Biochemist: An arginine on one strand of our target, a phage head-tail adapter protein from Alphaproteobacteria, meets both an aspartate and a phenylalanine of an antibody Fv in the starting model.

The target sequence is: MKVVATLVRPVAAQTPYGGQVVSYEPVGSLWLALGARRRRERTDAGVTLAVETLSATVRADPRLEEGLVVRFGGADWGVVGIEADPKAAGRVRLDLERGR

The starting Fv is: VH: QVQLVQSGAEVKKPGSSVKVSCKASGYIFTNYQMEWVRQAPGQGLEWMGIIIISLRITDYNQRFKGRVTITADESTSTAYMELSSLRSEDTAVYYCARSPSYNGLPMGLWGQGTLVTVSS VL: DIVMTQTPLSLSVTPGQPASISCRSSQSLDDEDFPGSLHWYLQKPGQSPQLLIYEVSNRFSGVPDRFSGSGSGTDFTLKISRVEAEDVGVYYCMQTVHSPRTFGQGTKLEIK

Predicted starting complex, target first:
Amino acid sequence: MKVVATLVRPVAAQTPYGGQVVSYEPVGSLWLALGARRRRERTDAGVTLAVETLSATVRADPRLEEGLVVRFGGADWGVVGIEADPKAAGRVRLDLERGR
Amino acid sequence: QVQLVQSGAEVKKPGSSVKVSCKASGYIFTNYQMEWVRQAPGQGLEWMGIIIISLRITDYNQRFKGRVTITADESTSTAYMELSSLRSEDTAVYYCARSPSYNGLPMGLWGQGTLVTVSS
Amino acid sequence: DIVMTQTPLSLSVTPGQPASISCRSSQSLDDEDFPGSLHWYLQKPGQSPQLLIYEVSNRFSGVPDRFSGSGSGTDFTLKISRVEAEDVGVYYCMQTVHSPRTFGQGTKLEIK
Repeated sequence: MKVVATLVRPVAAQTPYGGQVVSYEPVGSLWLALGARRRRERTDAGVTLAVETLSATVRADPRLEEGLVVRFGGADWGVVGIEADPKAAGRVRLDLERGR
Repeated sequence: QVQLVQSGAEVKKPGSSVKVSCKASGYIFTNYQMEWVRQAPGQGLEWMGIIIISLRITDYNQRFKGRVTITADESTSTAYMELSSLRSEDTAVYYCARSPSYNGLPMGLWGQGTLVTVSS
Repeated sequence: DIVMTQTPLSLSVTPGQPASISCRSSQSLDDEDFPGSLHWYLQKPGQSPQLLIYEVSNRFSGVPDRFSGSGSGTDFTLKISRVEAEDVGVYYCMQTVHSPRTFGQGTKLEIK
């Protein structure tokens, strides 16, 4: 299953009142071959949070780095891991998370 | 003048290691992948592995598992292939080759090759 | 590993005549998500391999139009419409669908 996603970079920007907001700069578009989607629970300092995880495969792309966001289907997914695709050289598997 | 220039020929004893360098020039090194291919005398081409330079991700042909290491130094635009525990059947010409990261083009720019001779 | 089998292994051709080289893969190279999986290289005597055809049928920059590629699935063909003296060398097919990337065993083309 293949979708077009927008790759965006979160950027901290200072408000006029001394605080910070996150804005998103577009990096480009890429095709994702979508893999498994899972719901997990993560315990952080005794608090349990629901996290959705999604695996996706793409061709290697020099724009990719952990911490970027892929946007598709009205949702933003954080890139939390980038690994070699064991099936094909020159492809990488993205570990995506949502719910944070 | 886009080119890949490899280190010179080497003669090695069985059991030792060799590290072949591949100096890239004329393009943005981190926008590409570097692959390694070898060719034994009178034989065909054998793919050894790849490095996705910007991500420092490698993938190796399993037949070399544990013996091959591919690295890249961004500051010198140089890729390296190290083959350990050398055997006489490792005698070959070793090529580096560049491929783009995000289009359908395979290895399109090749180094001149490095002869590695393993003899007892 | 995907085995790529080339036929013939050797070809002797009169200049100006056509040549055809077959490449068969042990598995289908069709891939809906990542198309463009079969490529052709020429290694001229004493030289590094050079890309001729990528993604089955696309000529690489500087490759004359007498070279053409076709095929799908497991069966692929390189054709040279009129062989010239500079076409001498060994031709390899190579697949990029699966790791490891694998080459055919090569087809040596000579001039009669």

How are the designs compared?

Structural biologist: Every effect rests on a computed assessment of a predicted interface, so neither structures nor outcomes are measured. Numbering is sequential along each chain, with no antibody scheme. Binder residues carry VH or VL; all others are the target's.

Biochemist: What does VH L55I + VH G104Q do?

Structural biologist: VH L55, in CDR-H2, rests against L64 and I82, while VH G104, in CDR-H3, grazes R59. The design ranks far worse than the start. It has no reliable pose, so I can only suggest that isoleucine's branching fits poorly or that glutamine crowds the loop.

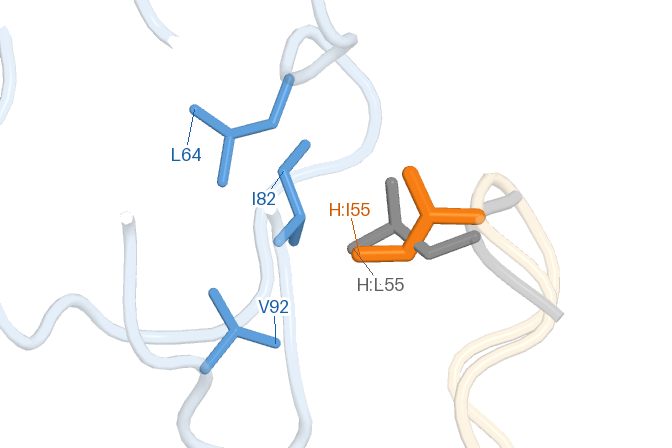
VH L55I near L64, I82 and V92, with the old side chain gray, the new one orange and target residues blue. Here and below, any dashes link polar atoms that lie close in one sampled model; the text follows the consensus of the predictions, so the two can differ.

Biochemist: And VH I50L + VH Y102A?

Structural biologist: VH I50 lightly contacts A89 and G90, and VH Y102 lies against P62. Predicted affinity is much lower, and the complex is uncertain. Losing the ring against proline could matter, but so could reshaping VH position 50.

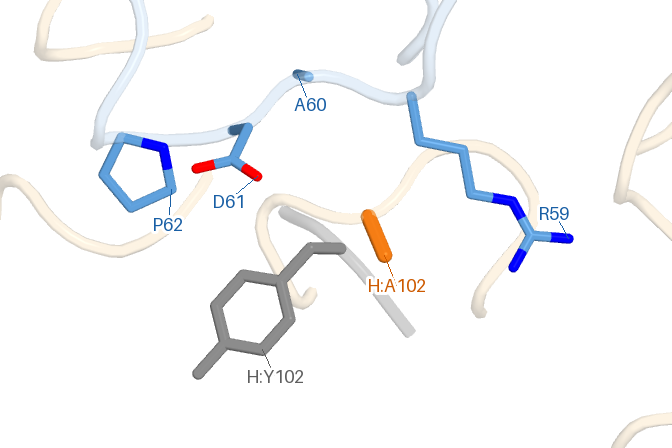
VH Y102A, overlaid on the earlier pose, with R59, A60, D61 and P62.

Biochemist: How does VH Q33Y + VL T96K fare?

Structural biologist: VH Q33, in CDR-H1, brushes A60 and G90; VL T96, in CDR-L3, just reaches R91. The pair is predicted to be strongly deleterious. No dependable pose emerges, though tyrosine may be too bulky, or lysine may repel R91.

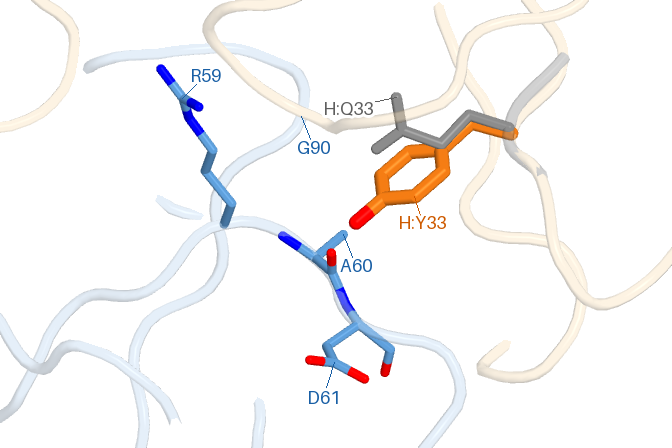
VH Q33Y, placed on the earlier pose, beside R59, A60, D61 and G90.

Biochemist: What about VH D59M + VL E32R?

Structural biologist: Both acids make marginal contact, VH D59 with A88 and A89, and VL E32 with K2. This design ranks worse, with its placement unresolved. Making the binder more positive plausibly suits this lysine- and arginine-bearing site poorly.

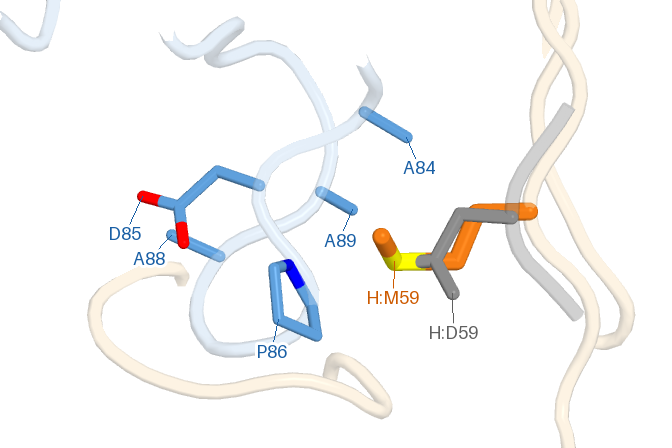
VH D59M with A84, D85, P86, A88 and A89.

Biochemist: What happens with VH I57N alone?

Structural biologist: VH I57, in CDR-H2, lies along the strand formed by I82, E83 and A84. The variant is predicted to bind far more weakly. Its contacts cannot be assigned, but asparagine is polar and similar in size, suggesting that this patch needs a hydrophobic partner.

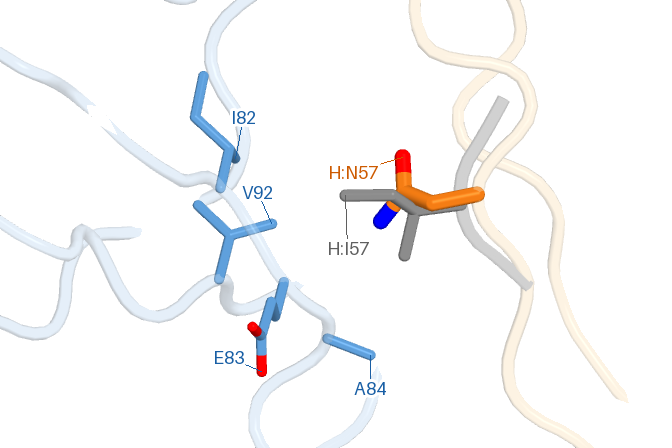
VH I57N, overlaid on the earlier pose, with I82, E83, A84 and V92.

Biochemist: And VH T30D + VH Y102R?

Structural biologist: VH T30 skims P62, where VH Y102 also sits. The combination is predicted to be neutral, so the start remains the working design. VH D30 still only skims P62. VH R102 makes a backbone-to-backbone hydrogen bond with A60 and lies against D61, forming a salt bridge. Those gains may be offset by its closeness to the positive R63 and by VH S101 losing its packing against A60.

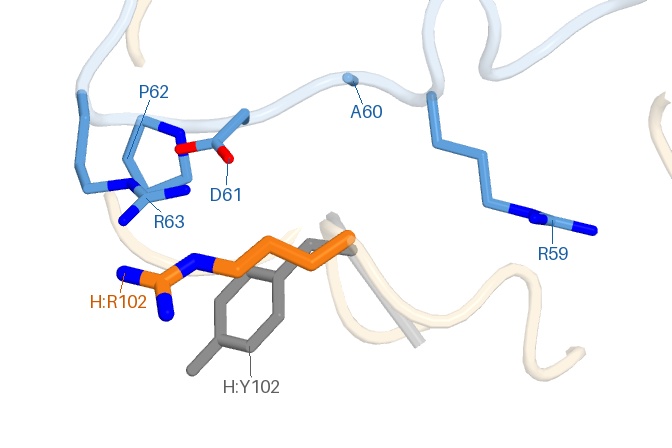
VH Y102R among R59, A60, D61, P62 and R63.

Biochemist: Where does VH N103G + VL V97L land?

Structural biologist: VH N103 grazes R59, and VL V97 sits at the fringe of K87, A88 and R91. It ranks far worse, without a trustworthy pose. Glycine may loosen CDR-H3, or leucine may push extra hydrocarbon among charged groups.

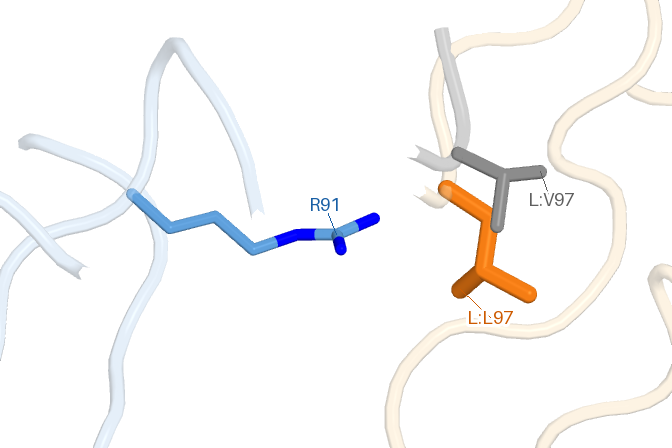
VL V97L beside R91.

Biochemist: What does VL S99W do?

Structural biologist: VL S99, in CDR-L3, nestles against A88, and its backbone hydrogen-bonds to that of K87. Predicted affinity is far lower. The new arrangement is uncertain, but backbones that approach so closely probably leave no room for an indole ring.

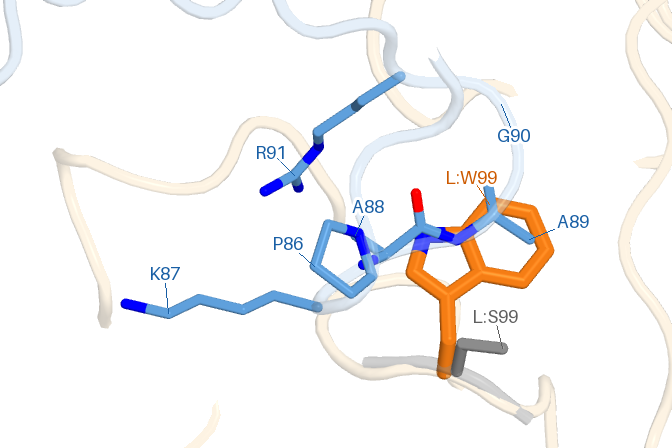
VL S99W, set on the earlier pose, with the target segment from P86 to R91.

Biochemist: How about VH S101L + VL H98W?

Structural biologist: VH S101 sits against A60, while VL H98 brushes K87 and A88. These mutations are predicted to be strongly deleterious, and no clear binding mode results. Both add bulk near target loops, so either could cause crowding.

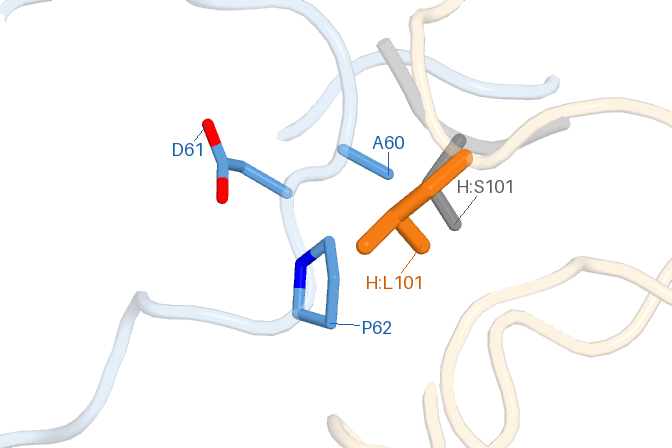
VH S101L, overlaid on the earlier pose, near A60, D61 and P62.

Biochemist: And VL V97D?

Structural biologist: The valine has only glancing contact with K87, A88 and R91. This variant is predicted to bind far more tightly and becomes the working design. VL D97 forms salt bridges with K87 and R91. Elsewhere, VL D31 gains a bridge to K87, VL E55 gains one to R59, and VH N31 settles against P62. A carboxylate apparently complements this basic patch as a hydrophobic side chain cannot.

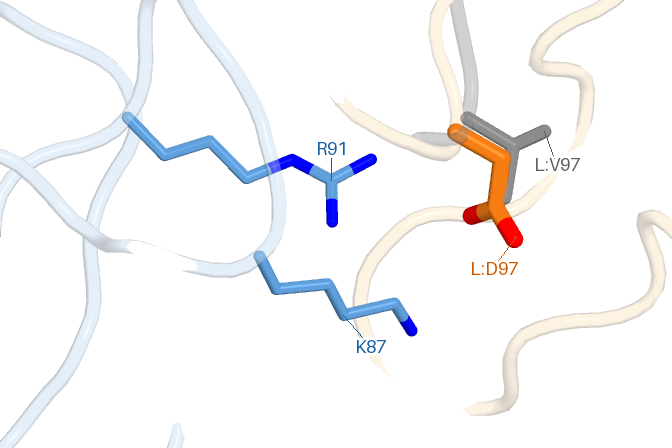
VL V97D with K87 and R91.

Biochemist: What does VL D31E do on that background?

Structural biologist: VL D31, in CDR-L1, now pairs with both K87 and R91. The mutant ranks far worse than the working design. VL E31 holds no stable target contact, VL D97 loses its bridge to K87, and VH L55 comes away from L64. Since the charge is unchanged, the extra methylene probably misplaces the carboxylate.

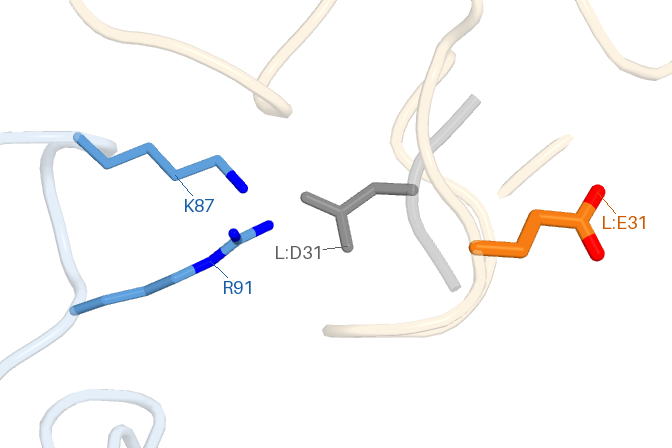
VL D31E near K87 and R91.

Biochemist: And VL D31G?

Structural biologist: That replaces the same partner of K87 and R91, and predicted affinity is much lower. Glycine makes no lasting contact, and the bridge from VL D97 to K87 again disappears. Together, these variants suggest that VL D31 supplies both charge and the reach needed to position K87.

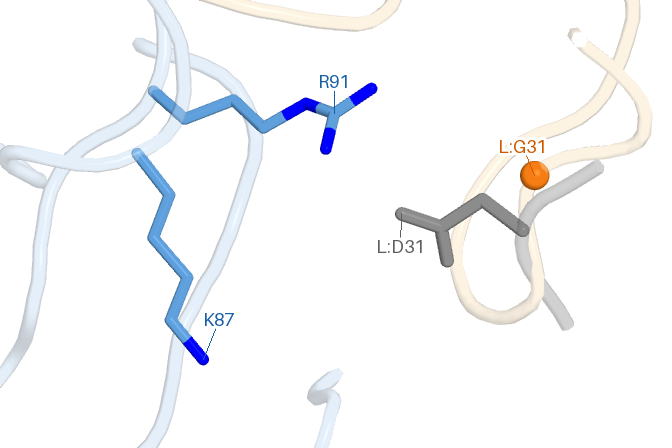
VL D31G with K87 and R91.

Biochemist: How does VH Q33F + VH Y102Q compare?

Structural biologist: In the working design, VH Q33 lightly touches A60 and G90, and VH Y102 only skirts R59 and A60. The pair is predicted to bind much more weakly, with no settled pose. Both designs with an aromatic at VH position 33 fare badly, hinting at limited space, though neither isolates that change.

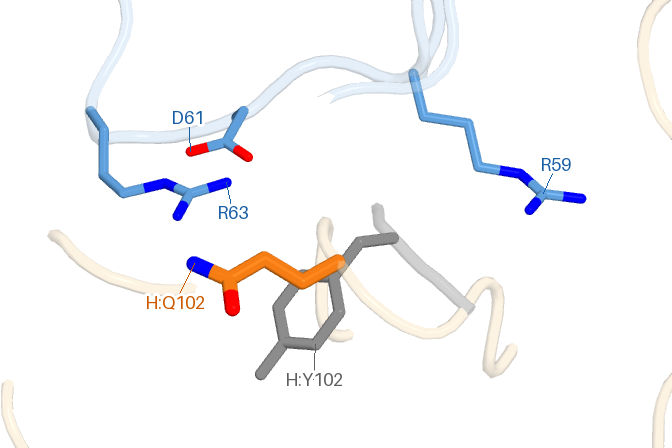
VH Y102Q beside R59, D61 and R63.

Biochemist: What about VH L105Q + VL S37N?

Structural biologist: VH L105 has no consistent target contact, and VL S37, in CDR-L1, just reaches R91. The design ranks better, and both mutations carry forward. VL N37 hydrogen-bonds to R91, while VL D97 gives up its bridge to that arginine; VH Q105 still has no regular partner on the target. The longer amide may reach R91 more readily than serine does, but I cannot separate the two mutations' effects.

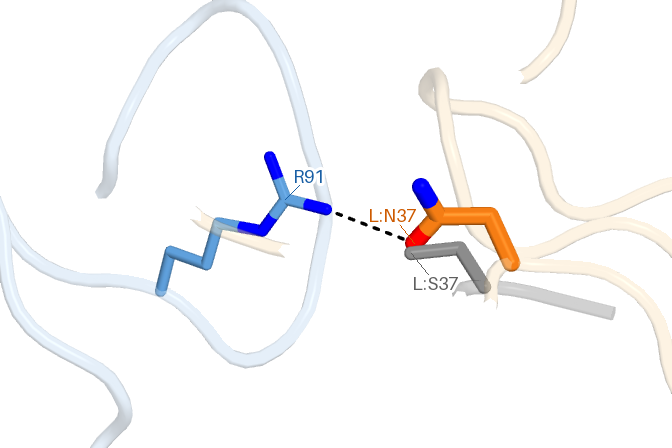
VL S37N next to R91.

Biochemist: And VH L55I + VL F34H?

Structural biologist: VH L55 contacts L64 and I82, while VL F34 is lodged against A33, T57, V58, R59 and R91. The combination is predicted to be strongly deleterious and yields no credible pose. Smaller, more polar histidine may fill the phenylalanine's place poorly. However, VH L55I also appears in an earlier poorly ranked pair and could be responsible.

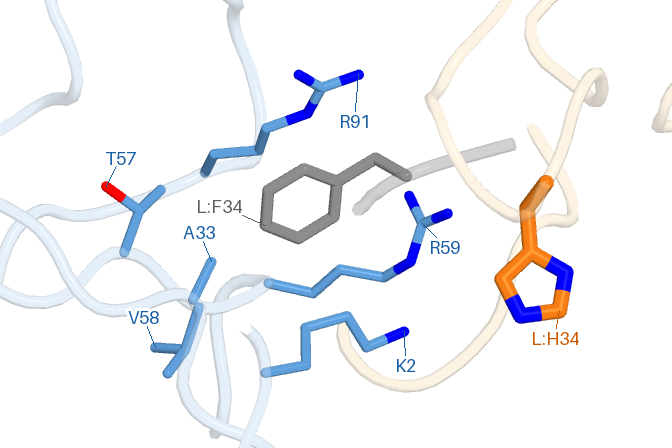
VL F34H, placed on the earlier pose, among K2, A33, T57, V58, R59 and R91.

Biochemist: What happens with VH N103T + VL E32P?

Structural biologist: VH N103 grazes R59, and VL E32 by now has no persistent target contact. Predicted affinity is higher, so both join the working design. VH T103 still grazes R59 and VL P32 holds no contact, but VH Y102 gains packing against D61 and P62. The mutated residues' own contacts do not explain the result; proline or threonine might stiffen a loop favorably.

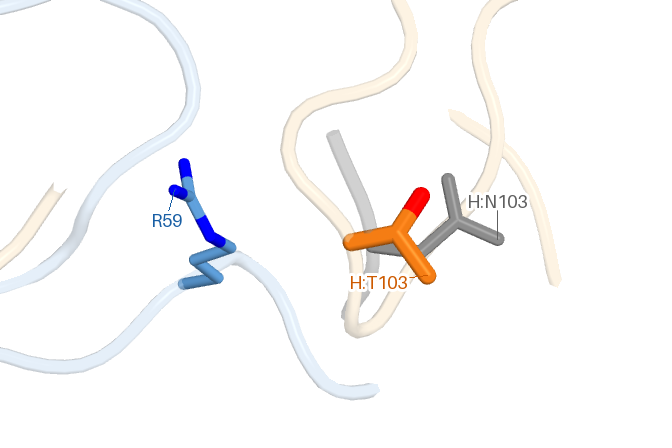
VH N103T beside R59.

Biochemist: How does VH S54F + VL D97Q do?

Structural biologist: VH S54 rests against P62, and VL D97 forms a salt bridge with K87. This design ranks far worse. VH F54 spreads over A60, D61 and P62, but VL Q97 merely brushes K87, A88 and R91. Packing is also lost between VH Q33 and A60, VH L55 and L64, and VH D59 and A89. The missing charge is a likely cost, and the ring may also displace its neighbors.

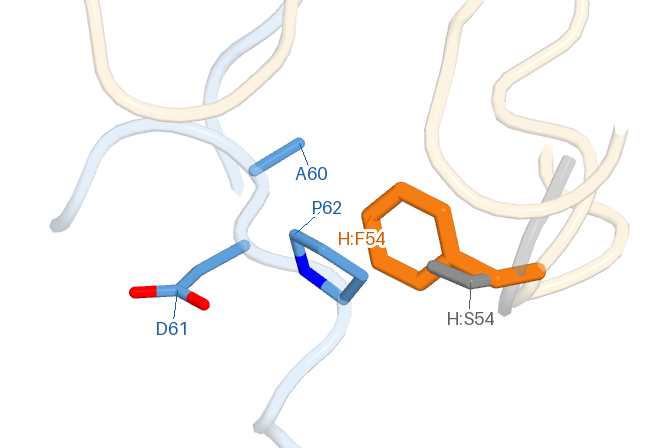
VH S54F with A60, D61 and P62.

Biochemist: Which design is best overall?

Structural biologist: The one carrying VH N103T + VH L105Q + VL E32P + VL S37N + VL V97D. It ranks far better than the start, and its interface is predicted with confidence.

Its sequence is: VH: QVQLVQSGAEVKKPGSSVKVSCKASGYIFTNYQMEWVRQAPGQGLEWMGIIIISLRITDYNQRFKGRVTITADESTSTAYMELSSLRSEDTAVYYCARSPSYTGQPMGLWGQGTLVTVSS VL: DIVMTQTPLSLSVTPGQPASISCRSSQSLDDPDFPGNLHWYLQKPGQSPQLLIYEVSNRFSGVPDRFSGSGSGTDFTLKISRVEAEDVGVYYCMQTDHSPRTFGQGTKLEIK

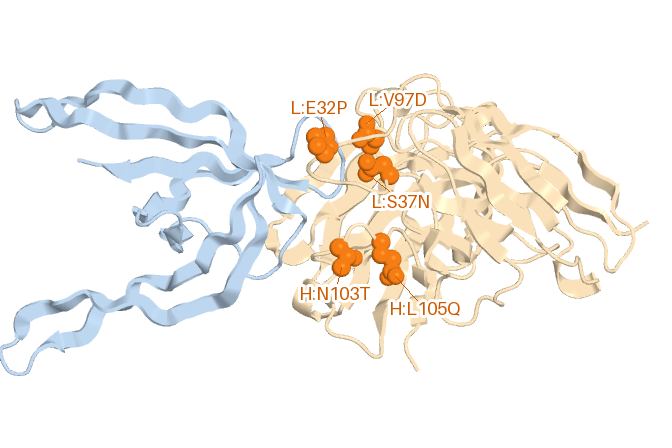
The whole final complex, with the target pale blue, the binder pale orange and side chains that differ from the start as orange spheres.

Biochemist: So what does this target want from a binder?

Structural biologist: The predictions favor short acids facing K87 and R91. Aspartates at VL positions 31 and 97 have the clearest support, from single mutations. They also favor a hydrophobic residue at VH position 57, against the strand from I82 to A84, and a small one at VL position 99, where the backbones meet.

The modelled interface further relies on aromatic VL F34 beside R59 and R91, aliphatic VH L55 against L64 and I82, and the amide of VL N37 bonding to R91, although these are varied only in pairs. VH Y102 covers A60 to P62, where arginine also seems tolerated. VH W47, VH I52 and VL R101 hold the loop at A89 and G90, and VL D33 contacts K2 and A33, but alternatives there are untested.

The predictions argue against lengthening or removing the side chain of VL D31, making VH I57 polar, or putting a large ring at VL position 99. More tentatively, they disfavor positive charge near R91 and aromatics at VH position 33. Even a conservative substitution can sharply lower predicted affinity here, so a side chain's reach needs as much attention as its charge.